Substitutions in a nanobody against a Fusobacterium FMN-binding domain-containing protein

Target, an FMN-binding domain-containing protein from Fusobacterium: MKKYLLVGMVVALSLLTACGKKDFSKMTFNDGEYQGHFDNDDKDHPSTADVVLTIQDGKIVACTAEFRDGKGNIKGDDYAKDAGEDKYMKAQIAVQGFSTYADKLVEVQDPNEVDAVSGATVSNKEFKEAVWNALEKAKK

Starting nanobody, numbered sequentially rather than by an antibody scheme: EVQLVESGGGLVQPGRSLTLSCAASGFTISSYAMGWYRQAPGKQRELVAAIDNSFTMYADSVKGRFTISRDNAKNSIYLQMNSLRPEDTALYYCAAWQLYSPNDYWGQGTQVTVSS

All structures here are computed, and every binding outcome is inferred from them rather than measured.

1. Problem: With the starting nanobody as the reference, what does S31->E + A33->S + F55->T + Y100->G do? Solution: Predicted binding is weaker, so the reference stays. Binder Y100 lies against target H45 and V122 and hydrogen-bonds to target Y79, whereas glycine offers only a backbone hydrogen bond to H45. Threonine at 55 keeps target Q96 but trades G97 and T100 for I93. Binder E31 gains a backbone hydrogen bond with target G119, S33 makes only glancing contacts, and binder Y37 and D52 lose hydrogen bonds. Removing the aromatic rings may cost more than the new contacts repay, but no substitution is isolated.

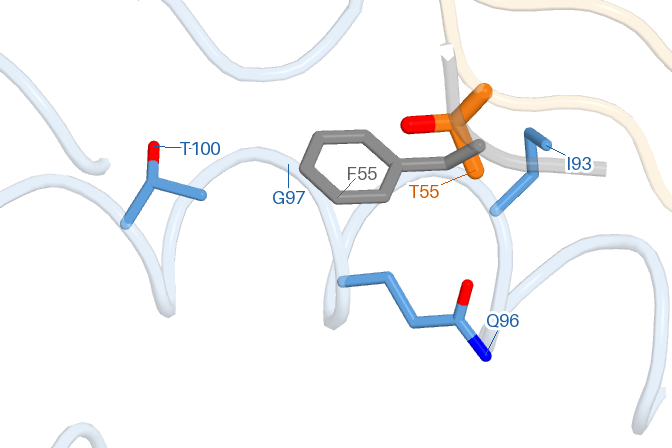
F55->T beside target I93, Q96, G97 and T100, with the old side chain gray, the new one orange and target residues blue. Each close-up shows one of several predicted models, with close polar atoms joined by dashes; the text goes by what most predictions agree on, which may be fewer bonds.

2. Problem: How does L99->F + Y100->G fare? Solution: The pair is predicted to strengthen binding and becomes the reference. Binder L99 rests on target K90, while F99 lies against target K75, Y79, A91 and A94 and forms a backbone-to-backbone hydrogen bond with G119. Binder G100 only grazes target H45, binder Y37 loses its hydrogen bond to target K90, and binder D60 nears the like-charged target E85. The ring plausibly suits this patch of small and aromatic side chains, and glycine may help CDR3 bend to place it, though their effects are not separated.

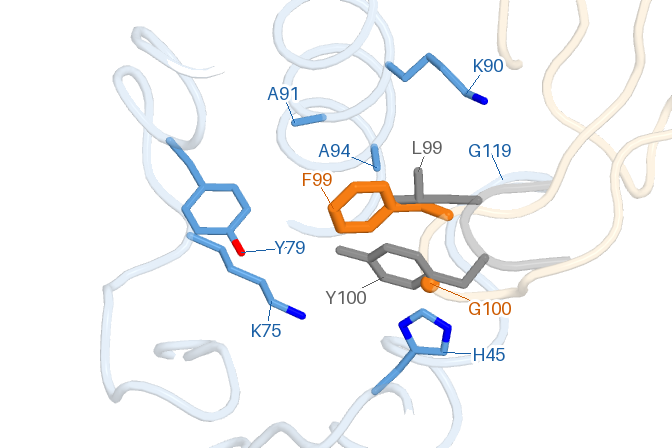
L99->F + Y100->G among target H45, K75, Y79, K90, A91, A94 and G119.

3. Problem: What follows from A33->K + W97->Q? Solution: Predicted binding is much weaker, and the variant is dropped. In the reference, binder A33 sits at the edge of target S118 and G119, and binder W97 lies against target K90. The variant cannot be placed reliably, so its contacts are unknown. Lysine may crowd the target loop, or glutamine may poorly replace a broad ring against K90.

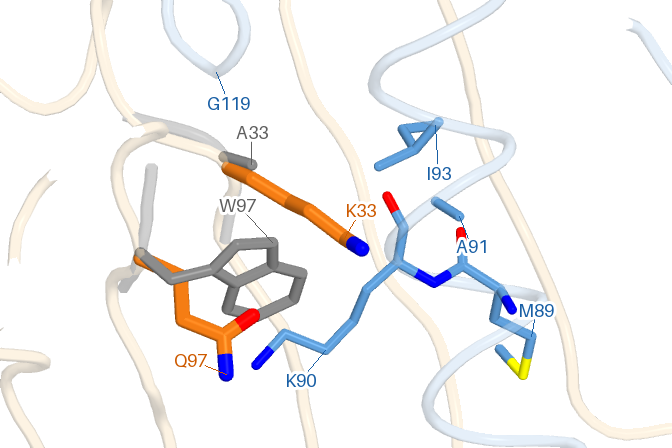
A33->K + W97->Q laid onto the earlier design's pose, with target M89, K90, A91, I93 and G119.

4. Problem: What is the effect of G100->N? Solution: It is predicted to be neutral, and glycine stays. Asparagine rests against target H45, which glycine only brushes. Fuller contact with this histidine apparently adds little, or is offset by lost backbone freedom.

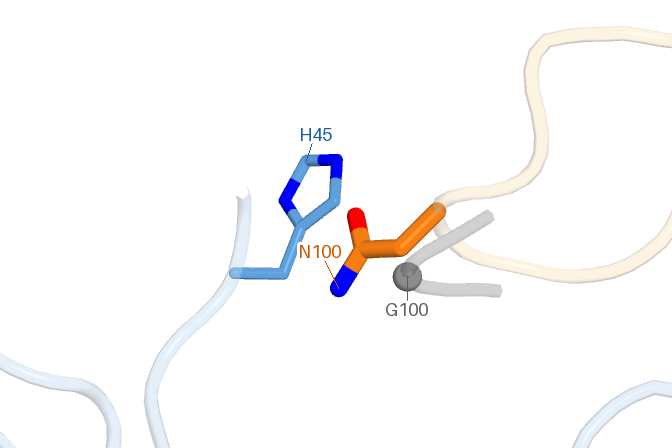
G100->N beside target H45.

5. Problem: How does Y32->L compare with the reference? Solution: Predicted binding is about the same, so tyrosine is retained. This CDR1 position loses its backbone hydrogen bond to target S118. Meanwhile binder Q98 gains a hydrogen bond to the S118 backbone and contact with target G119, which may compensate.

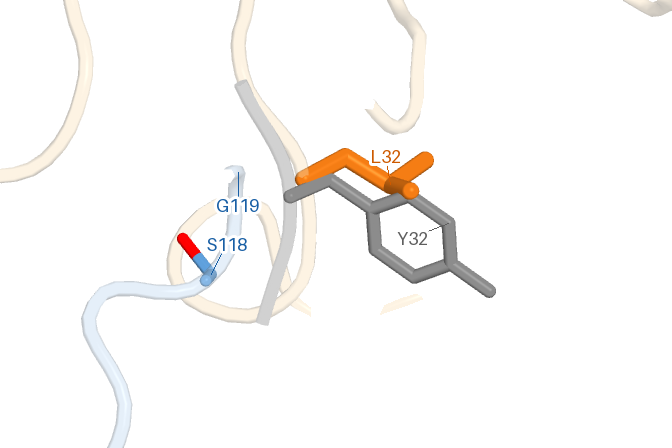
Y32->L with target S118 and G119.

6. Problem: What happens with D52->N? Solution: This CDR2 substitution is predicted to improve binding and is carried forward. Aspartate contacts target I93 and hydrogen-bonds to target S118 and the G119 backbone. Asparagine lies against both I93 and S118 and hydrogen-bonds to their backbones. Nearby, binder S31 gains a backbone hydrogen bond with target G119, while binder N53 gains one with S118 and meets target V117. A likely reason is that the amide, similar in size but uncharged, can donate hydrogen bonds to backbone carbonyls, as a carboxylate cannot.

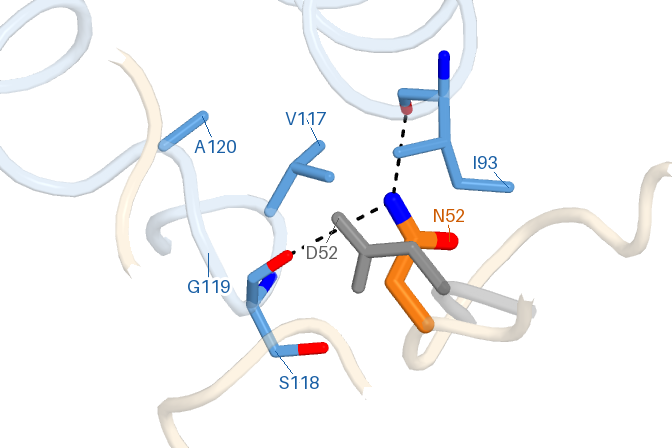
D52->N among target I93, V117, S118, G119 and A120.

7. Problem: What does N53->D + S54->V do? Solution: The pair is predicted to be neutral and is not adopted. Binder D53 adds a hydrogen bond to target S118 but gives up contact with target V117, against which binder V54 now settles. Binder F55 shifts from target G97 to I93, and binder M57 reaches target Y88. These exchanges seem to balance.

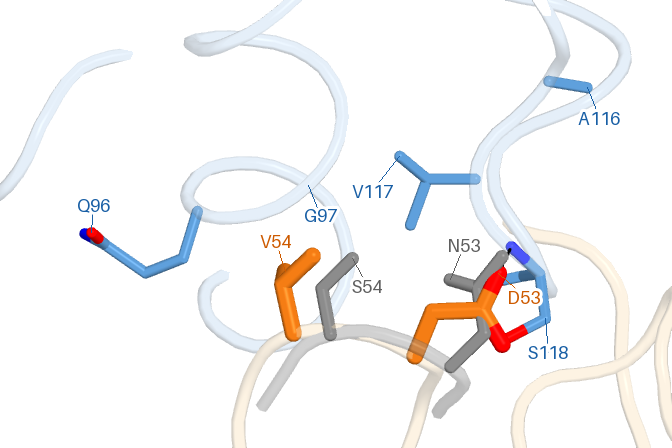
N53->D + S54->V near target Q96, G97, A116, V117 and S118.

8. Problem: How does F55->A fare? Solution: Predicted binding hardly changes, and the reference stands. The ring covers target Q96 and G97, whereas alanine only skims target I93 and Q96. Binder N52 also loses its hydrogen bond to the target S118 backbone. Neither the ring nor that bond appears essential.

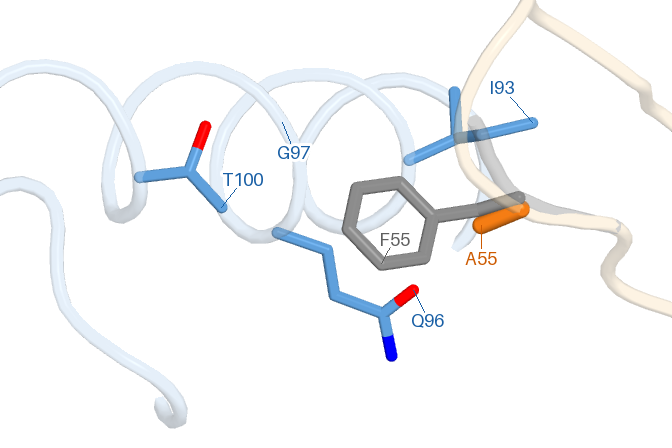
F55->A beside target I93, Q96, G97 and T100.

9. Problem: What is the effect of M57->L? Solution: It is predicted to be neutral, so methionine stays. Both side chains lie on M89, Q92 and I93 of the target helix, suggesting that either medium-sized hydrophobic residue serves. Binder A50 and W97 gain contact with target I93, and binder F99 with target V95, while binder N52 loses its bond to the target S118 backbone.

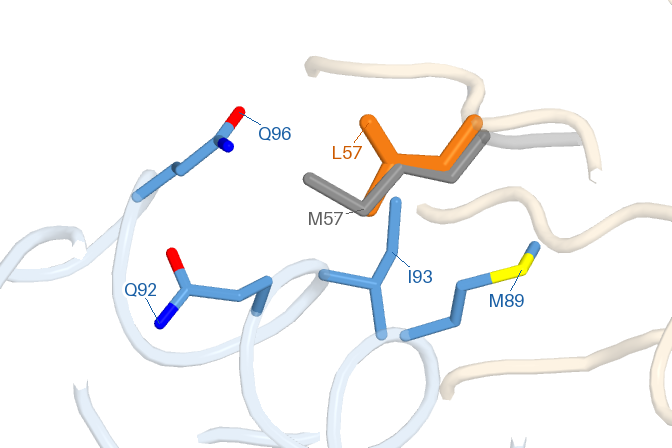
M57->L with target M89, Q92, I93 and Q96.

10. Problem: What follows from I51->Y + N52->I? Solution: The pair is predicted to impair binding severely and is discarded. No dependable complex emerges. Isoleucine cannot make the side-chain hydrogen bonds that binder N52 offers the backbone of target I93 and S118. Binder I51 scarcely meets I93, but a tyrosine there could distort CDR2, so either substitution may be responsible.

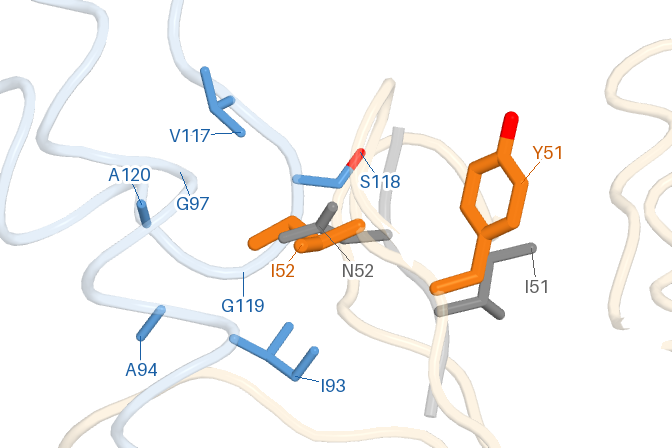
I51->Y + N52->I near target I93, A94, G97, V117, S118 and G119.

11. Problem: How does M57->W + W97->Y + P102->A + D104->Y compare? Solution: Predicted binding is far weaker, leaving the reference in place. The variant's position on the target is uncertain. In the reference, binder W97 lies against target K90 and binder D104 forms a salt bridge with it, which tyrosine cannot replace. Tryptophan at 57 may also crowd target M89, Q92 and I93, while binder P102 has only a faint contact with target H45 to lose. The individual effects remain unresolved.

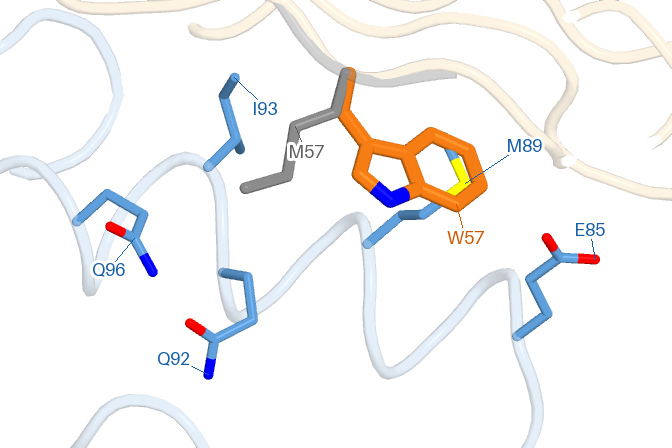
M57->W laid onto the earlier design's pose, with target E85, M89, Q92, I93 and Q96.

12. Problem: What happens with F55->A + S101->L? Solution: Predicted binding is stronger, and this variant becomes the reference. Binder S101 has no consistent partner, but leucine reaches target V122, and binder Q98 now rests on target T121 and hydrogen-bonds to its backbone. Binder N53 adds a hydrogen bond to target S118. Alanine at 55 again gives up close contact with target Q96 and G97. Because F55->A alone is neutral in variant 8, the gain probably comes from pairing leucine with a hydrophobic valine, although the substitutions could cooperate.

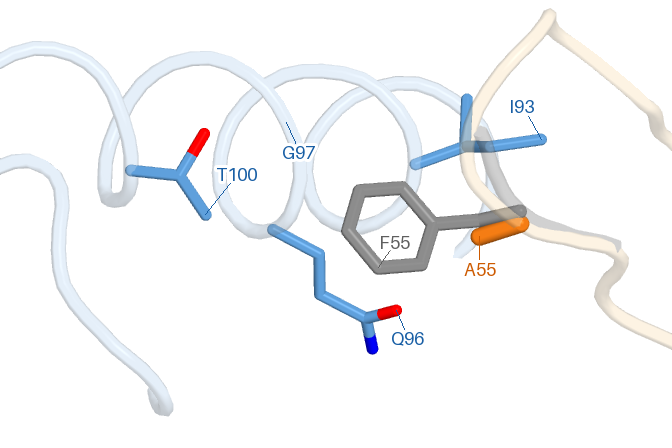
F55->A with target I93, Q96, G97 and T100.

13. Problem: What does Y32->W + I51->F + N53->R + D104->T do? Solution: It is predicted to be strongly deleterious and is set aside. With no trustworthy placement, only the old contacts offer clues. Arginine may be too long to reproduce the hydrogen bonds between binder N53 and target S118, and threonine lacks the charge for a salt bridge with target K90. Larger residues at binder 32 and 51, both lightly engaged, might add crowding.

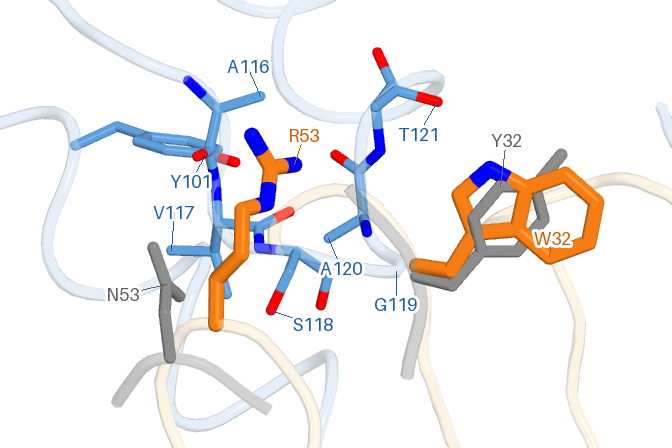
Y32->W + N53->R laid onto the earlier design's pose, with target Y101 and A116 through T121.

14. Problem: How does S31->E fare? Solution: Predicted binding is essentially unchanged, and serine remains. Both residues make the same backbone-to-backbone hydrogen bond with target G119, which probably explains why the side chain matters little.

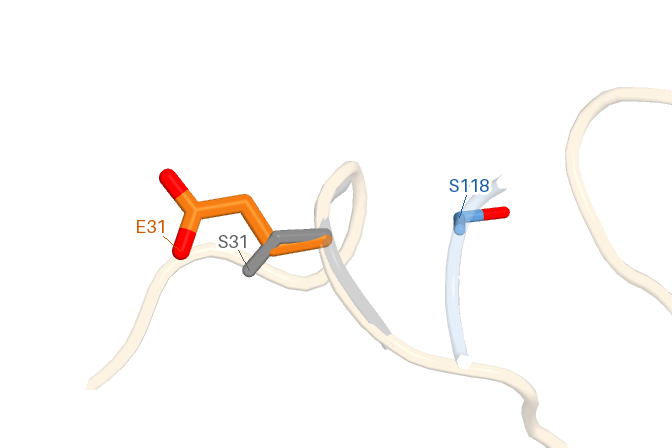
S31->E beside target S118.

15. Problem: What is the effect of A50->R? Solution: It is predicted to weaken binding greatly and is not kept. Binder A50 lightly touches target M89 and I93, and the arginine variant finds no reliable fit. A long, charged side chain probably has too little room against this hydrophobic helix face. A light contact need not mean spare space.

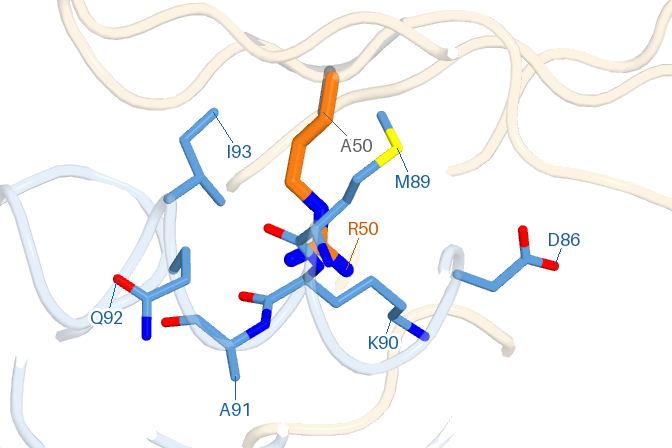
A50->R laid onto the earlier design's pose, with target D86 and M89 through I93.

16. Problem: What follows from S31->E + N53->D + S54->V + M57->L? Solution: The combination is predicted to be beneficial and becomes the reference. Binder V54 settles against target Q96 and V117, where serine only brushes G97 and V117. Binder D53 preserves the contacts with target V117 and S118, and binder E31 the backbone bond with target G119. Binder L57 keeps target Q92 and I93 but loses M89. Binder A55 gains Q96, and binder N52 gains V117 while losing its S118 backbone bond. Binder D60 loses both a hydrogen bond and a like-charge approach to target E85. These substitutions are neutral in variants 7, 9 and 14, so the gain may depend on their combination or on the A55 and L101 background; the contacts do not settle which.

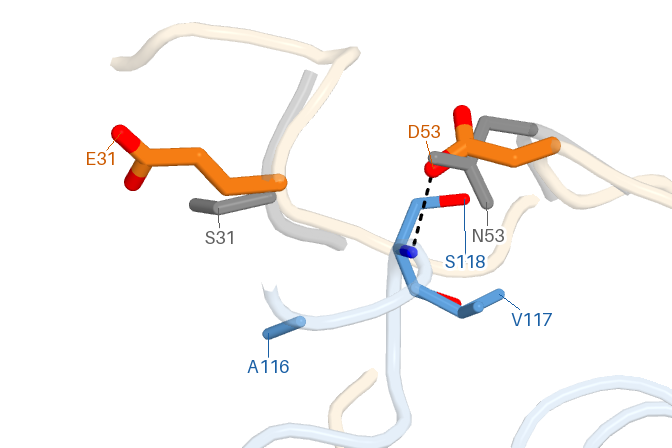
S31->E + N53->D near target A116, V117 and S118.

Variant 16 is the best design overall, with predicted binding far stronger than that of the starting nanobody and a confidently modelled interface. It carries S31->E + D52->N + N53->D + S54->V + F55->A + M57->L + L99->F + Y100->G + S101->L.

Final sequence: EVQLVESGGGLVQPGRSLTLSCAASGFTISEYAMGWYRQAPGKQRELVAAINDVATLYADSVKGRFTISRDNAKNSIYLQMNSLRPEDTALYYCAAWQFGLPNDYWGQGTQVTVSS

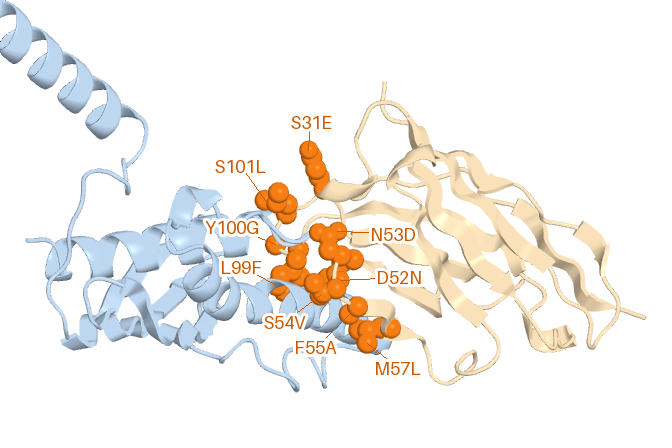
The whole final complex, with the target pale blue, the binder pale orange and side chains that differ from the start as orange spheres.

The predictions favor a binder that engages both the target's helical surface around K90 and I93 and its V117 to G119 loop. In CDR3, they favor phenylalanine at 99 against target Y79, A91 and A94, glycine or asparagine at 100, and leucine at 101 against target V122. Binder W97 and D104 are best kept on target K90, although neither is tested alone.

In CDR2, they favor asparagine at 52 for bonding to the target backbone, and asparagine or aspartate at 53 for target S118. Valine at 54 and a medium-sized hydrophobic residue at 57 fit well, and 55 needs no ring. Binder 31 acts through its backbone and accepts serine or glutamate. The clearest thing to avoid is arginine at 50, which probably needs to stay small. Combined substitutions also caution, less specifically, against lysine at 33, aromatic residues at 51, isoleucine at 52, arginine at 53 and loss of the charge at 104.